Editing a minibinder against UPF0102 protein mlr4633

The binder covered a mixed surface on UPF0102 protein mlr4633 from Mesorhizobium japonicum: a greasy helical patch, a neighboring strand and the loop leading to the C terminus, with charged residues around the rim. All the structures and outcomes here were predicted by a model, and none was measured in an experiment.

Target sequence: MAERPSASRQKAYRRGHRGEWLAAAALMLKGYRILARRHRTRFGEIDLIARRGDLVVFVEVKARRSLMEAMEAIGHESERRIEAAADIWLSRQADYGRLSMRFDMVAVLPWRWPVHVENAFYGRN

Starting binder, 86 residues: MSDRELLRELLEEYAESPGSERVIEEFLARLPDEDARRWREAHDAGRIAAEDALAIVVHFAKRADRGDRVDVRYAVRNFRSVLRSA

Folding the sequences together gives this model.
């Protein structure tokens, strides 16, 4: 499969499906298993849900020009929505009592490998 | 000084002077010497931009300032992870 290198790389900056795919790949290389993508609840949408051992990570993906901009894009309202959605998802897991959770961000940046920021926003523990 | 107090001081320094170097130097001064040396070596080799390290430090400082339960171990881990990825 061939793409025009410069045009394709400029278009890879576009948000949405491609950025989330790249973020998922970055997590998988670190040993996480992707459990869900764009998981919707009545409280909001979680970009990625991933698991490594007994740790479940709820991930917000931010495609920005810099890591600083990606970190600044995390807002209070978005945090509350993802926390509420995470609680619903966790309550439905058969091994709920063994799981711990964390809230992470993956920054998708132009011409760089994604940066995974662990514990980027509030978690229950 | 507590980790929360350190992070608040870094946020105050950033607010007074948003230049990256002073905030990072203050943070590095509180790290084990080995970690500080690794950062300086990576930066001198061009493997990490000070802006990325600053983004991590400032983000966790802002969380501490707003009263979040901040785990400083993650701030240090993320800082070290950025160094490795450079």
């Amino acid at each position: 499969m061939a793409e025009r290198p410069s045009a394709s790389r400029q278009k890879a900056y576009r948000r949405g499906h491609r950025g989330e795919w790249l973020a998922a790949a970055a997590l998988m290389l670190k040993g996480y298993r992707i459990l869900a993508r764009r998981h919707r609840t009545r409280f909001g949408e979680i970009d990625l849900i991933a698991r490594r051992g007994d740790l479940v990570v709820f991930v917000e993906v931010k495609a920005r020009r810099s890591l600083m901009e990606a970190m600044e894009a995390i807002g209070h309202e978005s945090e509350r929505r993802i926390e509420a959605a995470a609680d619903i998802w966790l309550s439905r897991q058969a091994d709920y009592g063994r799981l711990s959770m964390r809230f992470d961000m993956v920054a998708v940046l132009p011409w760089r490998w994604p940066v995974h920021v662990e514990n980027a926003f509030y978690g229950r523990n | 000084m507590s980790d929360r107090e350190l992070l608040r001081e870094l946020l105050e320094e950033y607010a007074e002077s948003p230049g990256s170097e002073r905030v990072i130097e203050e943070f590095l001064a509180r790290l084990p010497d080995e970690d500080a040396r690794r950062w300086r070596e990576a930066h001198d080799a061009g493997r990490i931009a000070a802006e990325d390290a600053l983004a991590i430090v400032v983000h966790f400082a802002k969380r501490a300032d707003r009263g979040d339960r901040v785990d400083v171990r993650y701030a240090v881990r993320n800082f070290r992870s950025v160094l490795r990825s450079a």

The starting binder's fourth helix lay across target L67, M68 and M71 and reached the loop at N119 to F121, while its fifth helix met target R102 and V117 to N119. Each variant was made from, and compared with, the best design up to that point, called the baseline. Edited positions always belong to the binder.

1. The run began with F to V at position 27, in the second helix, where the phenylalanine had no lasting contact with the target. Predicted affinity was higher, and the edit entered the baseline. The valine stayed clear of the target too, so the contacts did not explain the gain; the smaller side chain may have suited the binder's own packing.

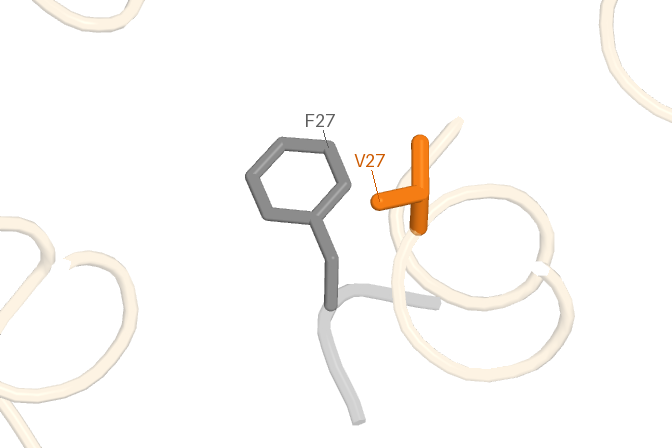
F to V at position 27, with no target residue near enough to draw; close-ups show the old side chain in gray, the new one in orange and target residues in blue. Throughout, dashed lines are the polar contacts of just the one model drawn; a bond that most other predictions lack is treated as absent in the text.

2. Y to K at position 74 replaced a fifth-helix tyrosine that rested against target R102, E118 and N119. The variant was much less likely to bind, by the model, and was dropped. It could not be placed reliably on the target. Lysine might have paired with E118, but it probably missed the ring's broad surface and brought a positive charge near R102.

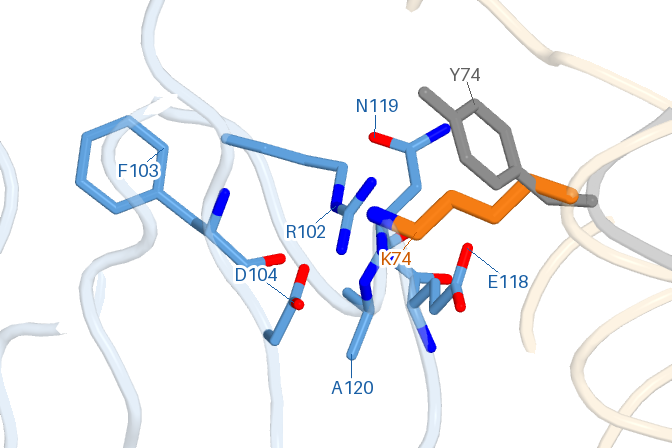
Y to K at position 74, with target R102, E118 and N119 among the residues shown.

3. Y to I at position 14 was combined with Y to H at position 74. The first tyrosine, in the first helix, only grazed target M68; the second lay against target R102, E118 and N119. Predicted affinity was far lower, and neither edit was kept. No trustworthy pose emerged. Histidine's smaller ring may have covered too little, although the edit at 14 could have contributed.

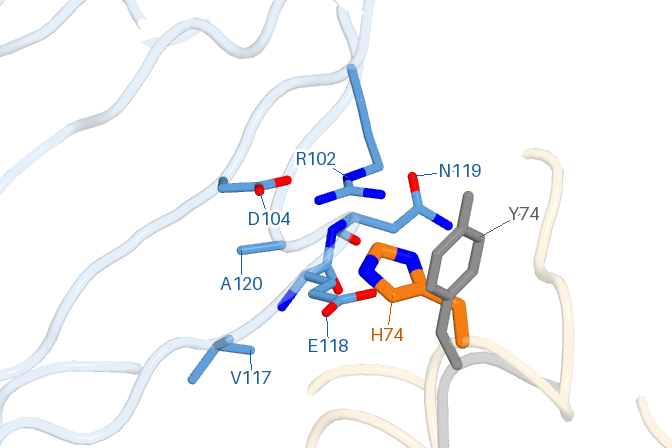
Y to H at position 74, near target R102, E118 and N119.

4. R to V at position 63 removed a fourth-helix arginine that hydrogen-bonded to the backbone of target N119 and leaned on A120 and F121. The modelled interface deteriorated sharply, so the arginine stayed. The model no longer settled on a bound position. Valine presumably lacked both the reach and the hydrogen-bond donors to engage this loop.

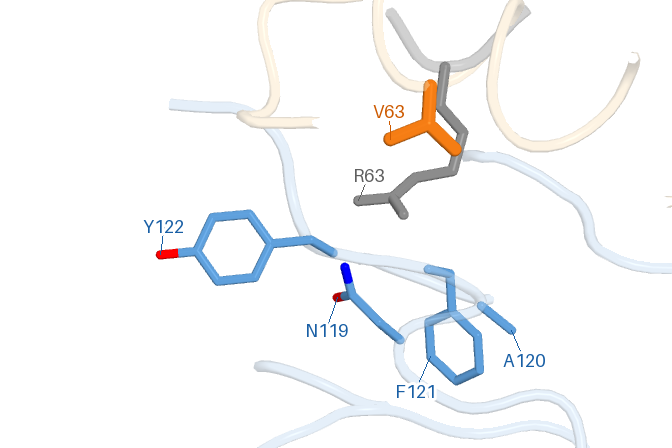
R to V at position 63, beside the target loop from N119 to Y122.

5. This variant carried Y to W at position 14 and I to W at position 56. The tyrosine brushed target M68, and the fourth-helix isoleucine sat against target L67 and V117. By the model, binding became far less likely, and the pair was discarded. There was no dependable pose to inspect. Crowding at 56 was a plausible cause, but the two tryptophans were not tested separately.

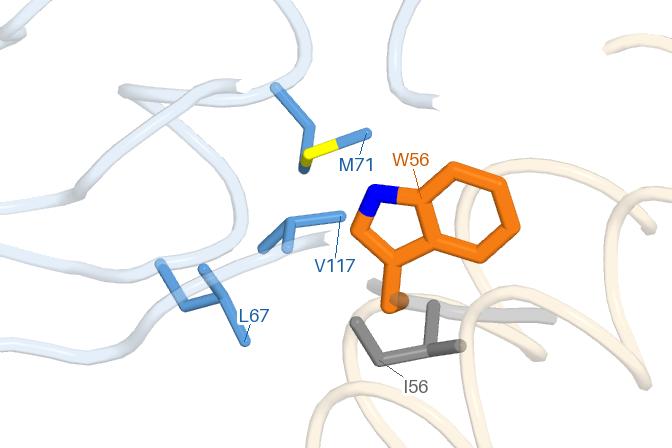
I to W at position 56, with target L67, M71 and V117.

6. L to A at position 11 came with S to M at position 85. The first-helix leucine had no regular target partner, while the fifth-helix serine hydrogen-bonded to target R112 and the backbone of W113. The modelled interface improved, and both edits were carried forward. The alanine remained out of contact, but the methionine lay against target W113 and V115. Binder Y14 also settled onto target M68 and binder I56 onto M71, while binder A55 left L67 and binder S81 lost its bond to the H116 backbone. Trading exposed hydrogen bonds for hydrophobic burial may have helped, though neither edit could be credited alone.

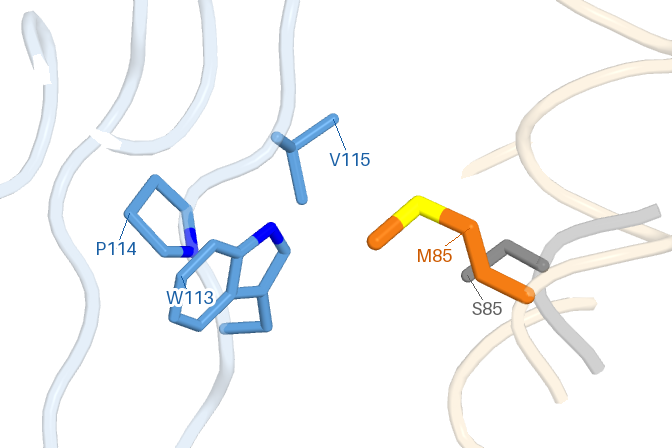
S to M at position 85, next to target W113, P114 and V115.

7. K to Q at position 62 was paired with Y to L at position 74. The fourth-helix lysine made glancing contact with target E72, and the tyrosine covered target R102, E118 and N119. Predicted affinity was much lower, leaving the baseline as it was. The complex had no reliable arrangement. As in variants 2 and 3, losing a large flat ring was the likely problem, though the lysine's charge went too.

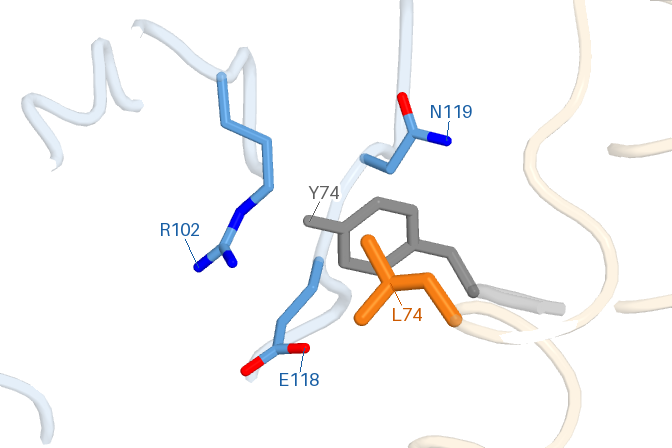
Y to L at position 74, facing target R102, E118 and N119.

8. Next came R to E at position 63 and Y to F at position 74. The arginine engaged target N119 to F121, and the tyrosine met target R102, E118 and N119. The model rated this variant far less likely to bind, and it was set aside. No convincing pose was found. Glutamate could not donate arginine's hydrogen bonds and may have been repelled by target E79. Since replacing the arginine alone had already been so costly, the result said little about the tyrosine's hydroxyl.

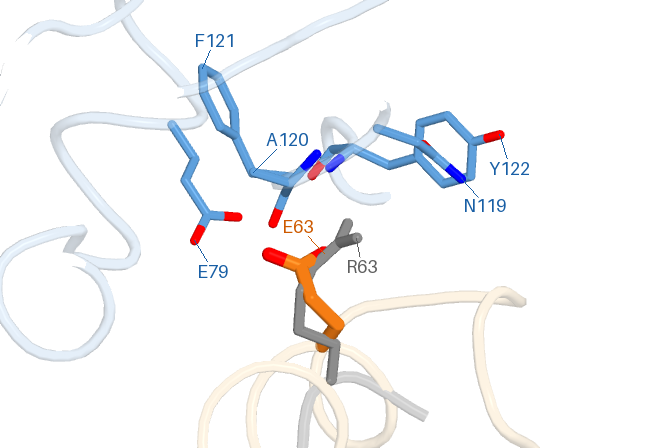
R to E at position 63, with target E79 and N119 to Y122.

9. G to A at position 19, in the second helix, accompanied P to S at position 32, in a loop. Neither original residue touched the target consistently. Predicted affinity was much higher, and this became the baseline. The new residues also stayed off the target, but binder A55 regained target L67 and binder V58 came against target M68. Alanine favors a helix more than glycine does and serine relaxes proline's backbone restriction, so either may have helped seat the binder indirectly.

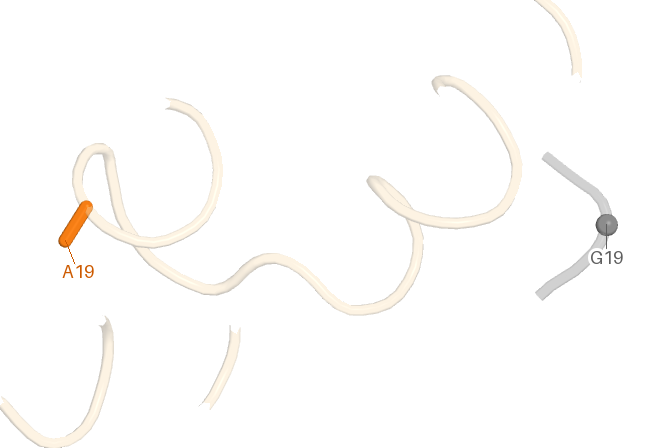
G to A at position 19, with no target residue close enough to appear.

10. I to W at position 48 enlarged a fourth-helix residue that lay against target R112. Predicted affinity was about the same, and the isoleucine was retained. The tryptophan met the same arginine and found no new partner, suggesting that there was room here but little to gain from filling it.

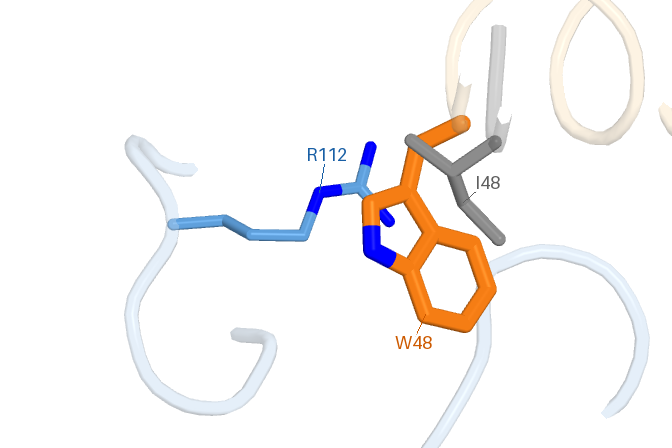
I to W at position 48, beside target R112.

11. Y to F at position 14 was tried with D to P at position 71. The tyrosine now rested on target M68, and the loop aspartate skimmed target N119. The modelled interface was essentially no better or worse, so the baseline stood. Phenylalanine kept the M68 contact, suggesting the hydroxyl was dispensable, and proline reached target Y122. Binder R63 shifted its backbone hydrogen bond from target N119 to A120 and paired with E79, while binder K62 lost its salt bridge to target E72. These changes may have offset one another.

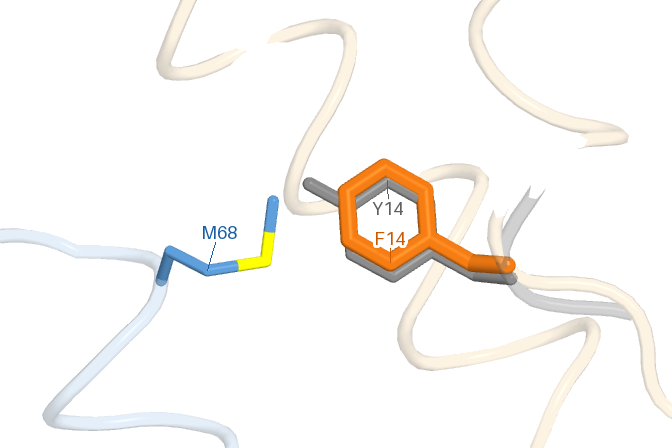
Y to F at position 14, with target M68.

12. Y to F at position 14 returned alongside I to V at position 56. The tyrosine contacted target M68, and the isoleucine nestled among target L67, M71 and V117. By the model, the variant was about as likely to bind, and it was not adopted. Phenylalanine now just brushed M68, and valine only grazed L67 and M71. The site apparently tolerated a slightly smaller aliphatic residue.

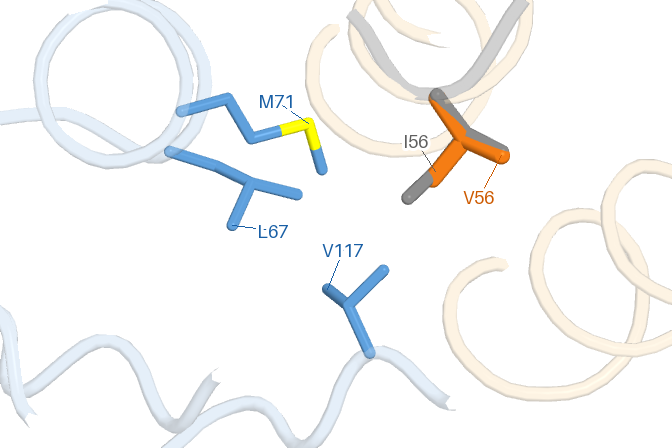
I to V at position 56, amid target L67, M71 and V117.

13. I to Y at position 56 changed only that isoleucine, with its contacts to target L67, M71 and V117. The modelled interface deteriorated badly, and the edit was rejected. Tyrosine still met M71 and V117 but lost L67. Elsewhere, binder N78 came off target V117, binder M85 left W113, and binder R63 lost a bond to the Y122 backbone. The ring probably wedged the surfaces apart, consistent with the tryptophan result in variant 5.

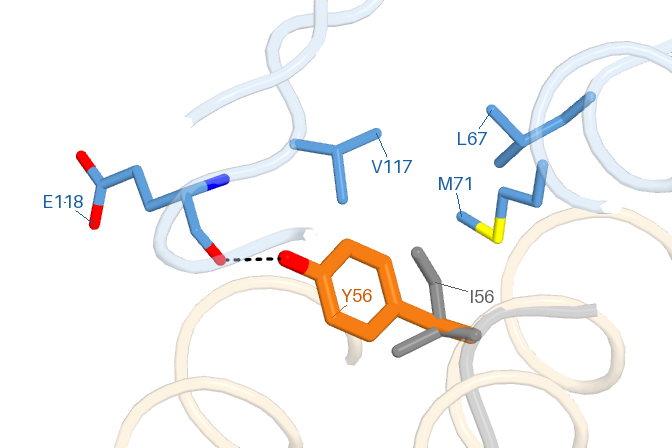
I to Y at position 56, with target L67, M71, V117 and E118.

14. The fifth helix received N to Y at position 78 and V to W at position 82. The asparagine touched target V117 and hydrogen-bonded to the E118 backbone, while the valine lightly contacted target L67 and V115. Predicted affinity was far lower, and both edits were abandoned. The model offered no credible placement. The bulky rings may have held the helix off the target strand, and tyrosine was unlikely to reproduce asparagine's short-range bond.

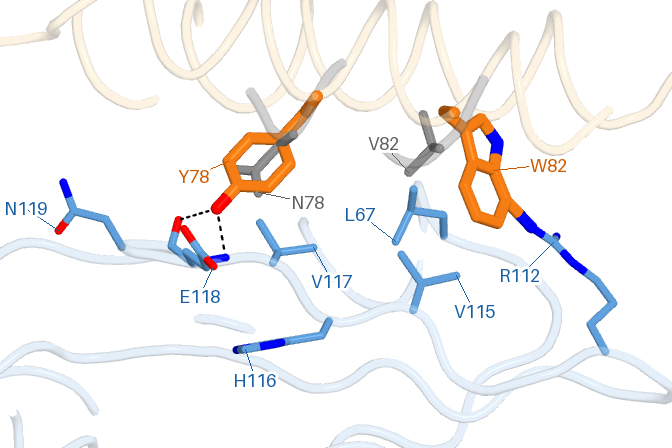
N to Y at position 78 and V to W at position 82, near target L67 and V115 to N119.

15. I to Q at position 48 was joined by R to P at position 69. The isoleucine adjoined target R112, and the loop arginine made a backbone-to-backbone hydrogen bond with target G123. Predicted affinity hardly moved, and the baseline was kept. Glutamine still lay along R112. Proline, which has no backbone NH, gave up the G123 bond but leaned on target Y122, perhaps an even exchange.

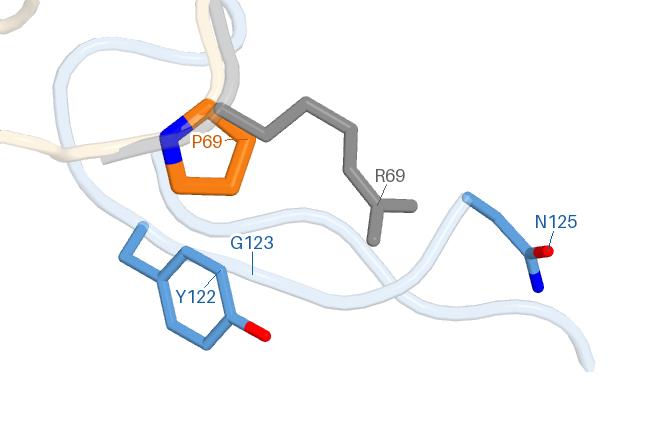
R to P at position 69, by target Y122, G123 and N125.

16. D to S at position 68 and D to N at position 71 removed two loop charges. The first aspartate formed a salt bridge with target R124 but sat near the like-charged E79; the second grazed target N119. The modelled chance of binding stayed level, and neither edit was taken up. Serine lightly touched target E79 and Y122, asparagine still skimmed N119, and binder R63 paired with E79. Removing an attraction and a repulsion together may have cancelled out.

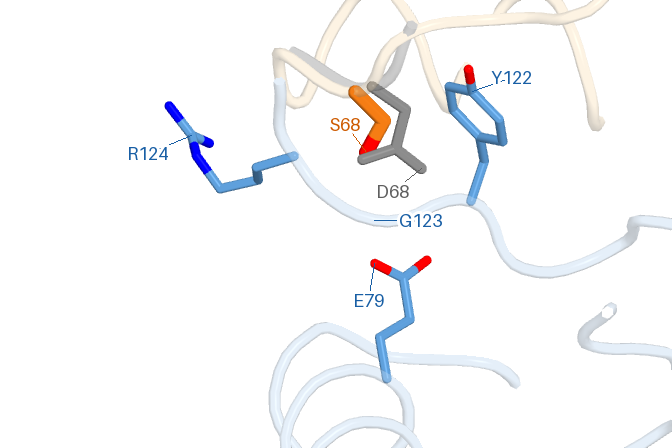
D to S at position 68, with target E79, Y122, G123 and R124.

17. R to P at position 69 was combined with Y to W at position 74. The arginine's backbone bonded to target G123, and the tyrosine lay over target R102, E118 and N119. The modelled interface held about steady, with no change of baseline. Proline again met Y122, and tryptophan kept the tyrosine's partners, although binder R63 lost its bonds to the N119 and Y122 backbones. A large aromatic face apparently supplied what lysine, histidine and leucine had not.

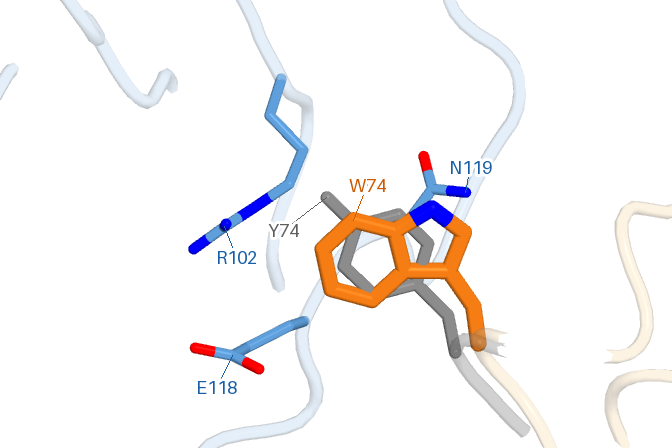
Y to W at position 74, against target R102, E118 and N119.

18. I to V at position 48 shortened the side chain next to target R112. There was no real change in predicted affinity, and the edit was left out. Valine preserved the contact, while binder H59 gained packing against target A120 and binder K62 lost its salt bridge to target E72. Together with tryptophan and glutamine, this suggested a permissive edge position.

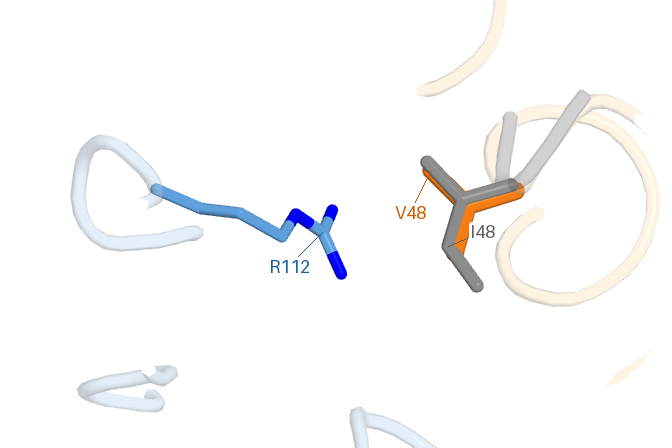
I to V at position 48, alongside target R112.

The best design was variant 9, with much higher predicted affinity than the start and a confidently modelled interface. It carried L to A at position 11, G to A at position 19, F to V at position 27, P to S at position 32 and S to M at position 85. Of these, only the methionine touched the target.

Final binder: MSDRELLRELAEEYAESPASERVIEEVLARLSDEDARRWREAHDAGRIAAEDALAIVVHFAKRADRGDRVDVRYAVRNFRSVLRMA

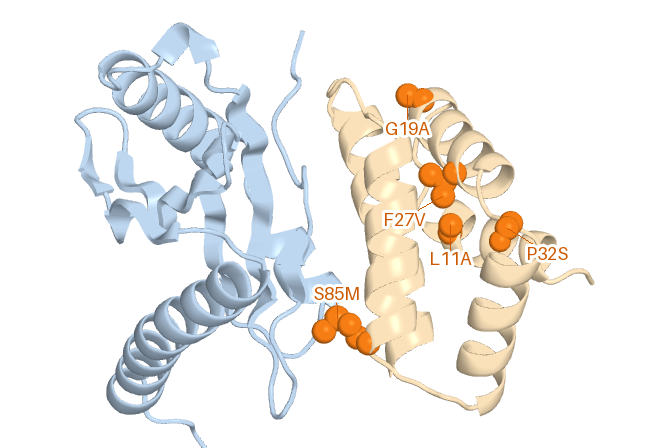
The final complex, with the target in pale blue, the binder in pale orange and side chains that differ from the start as orange spheres.

For this target, the predictions favored a compact aliphatic residue at binder position 56, flanked by A55, V58 and H59 over the target's L67, M68 and M71 patch. They favored tyrosine or tryptophan at 74, against target R102, E118 and N119, and arginine at 63, reaching the target loop from N119 to Y122. On evidence from paired edits only, they also favored asparagine at 78 and valine at 82 along the target strand, and methionine at 85 against target W113 and V115.

Binder position 48 and the loop at 68, 69 and 71 accepted substitutions without predicted gain, whereas residues away from the interface were worth exploring. The changes to avoid, by the model, were aromatics at 56, bulky rings at 78 and 82 together, loss of the arginine at 63, and a smaller or non-aromatic side chain at 74.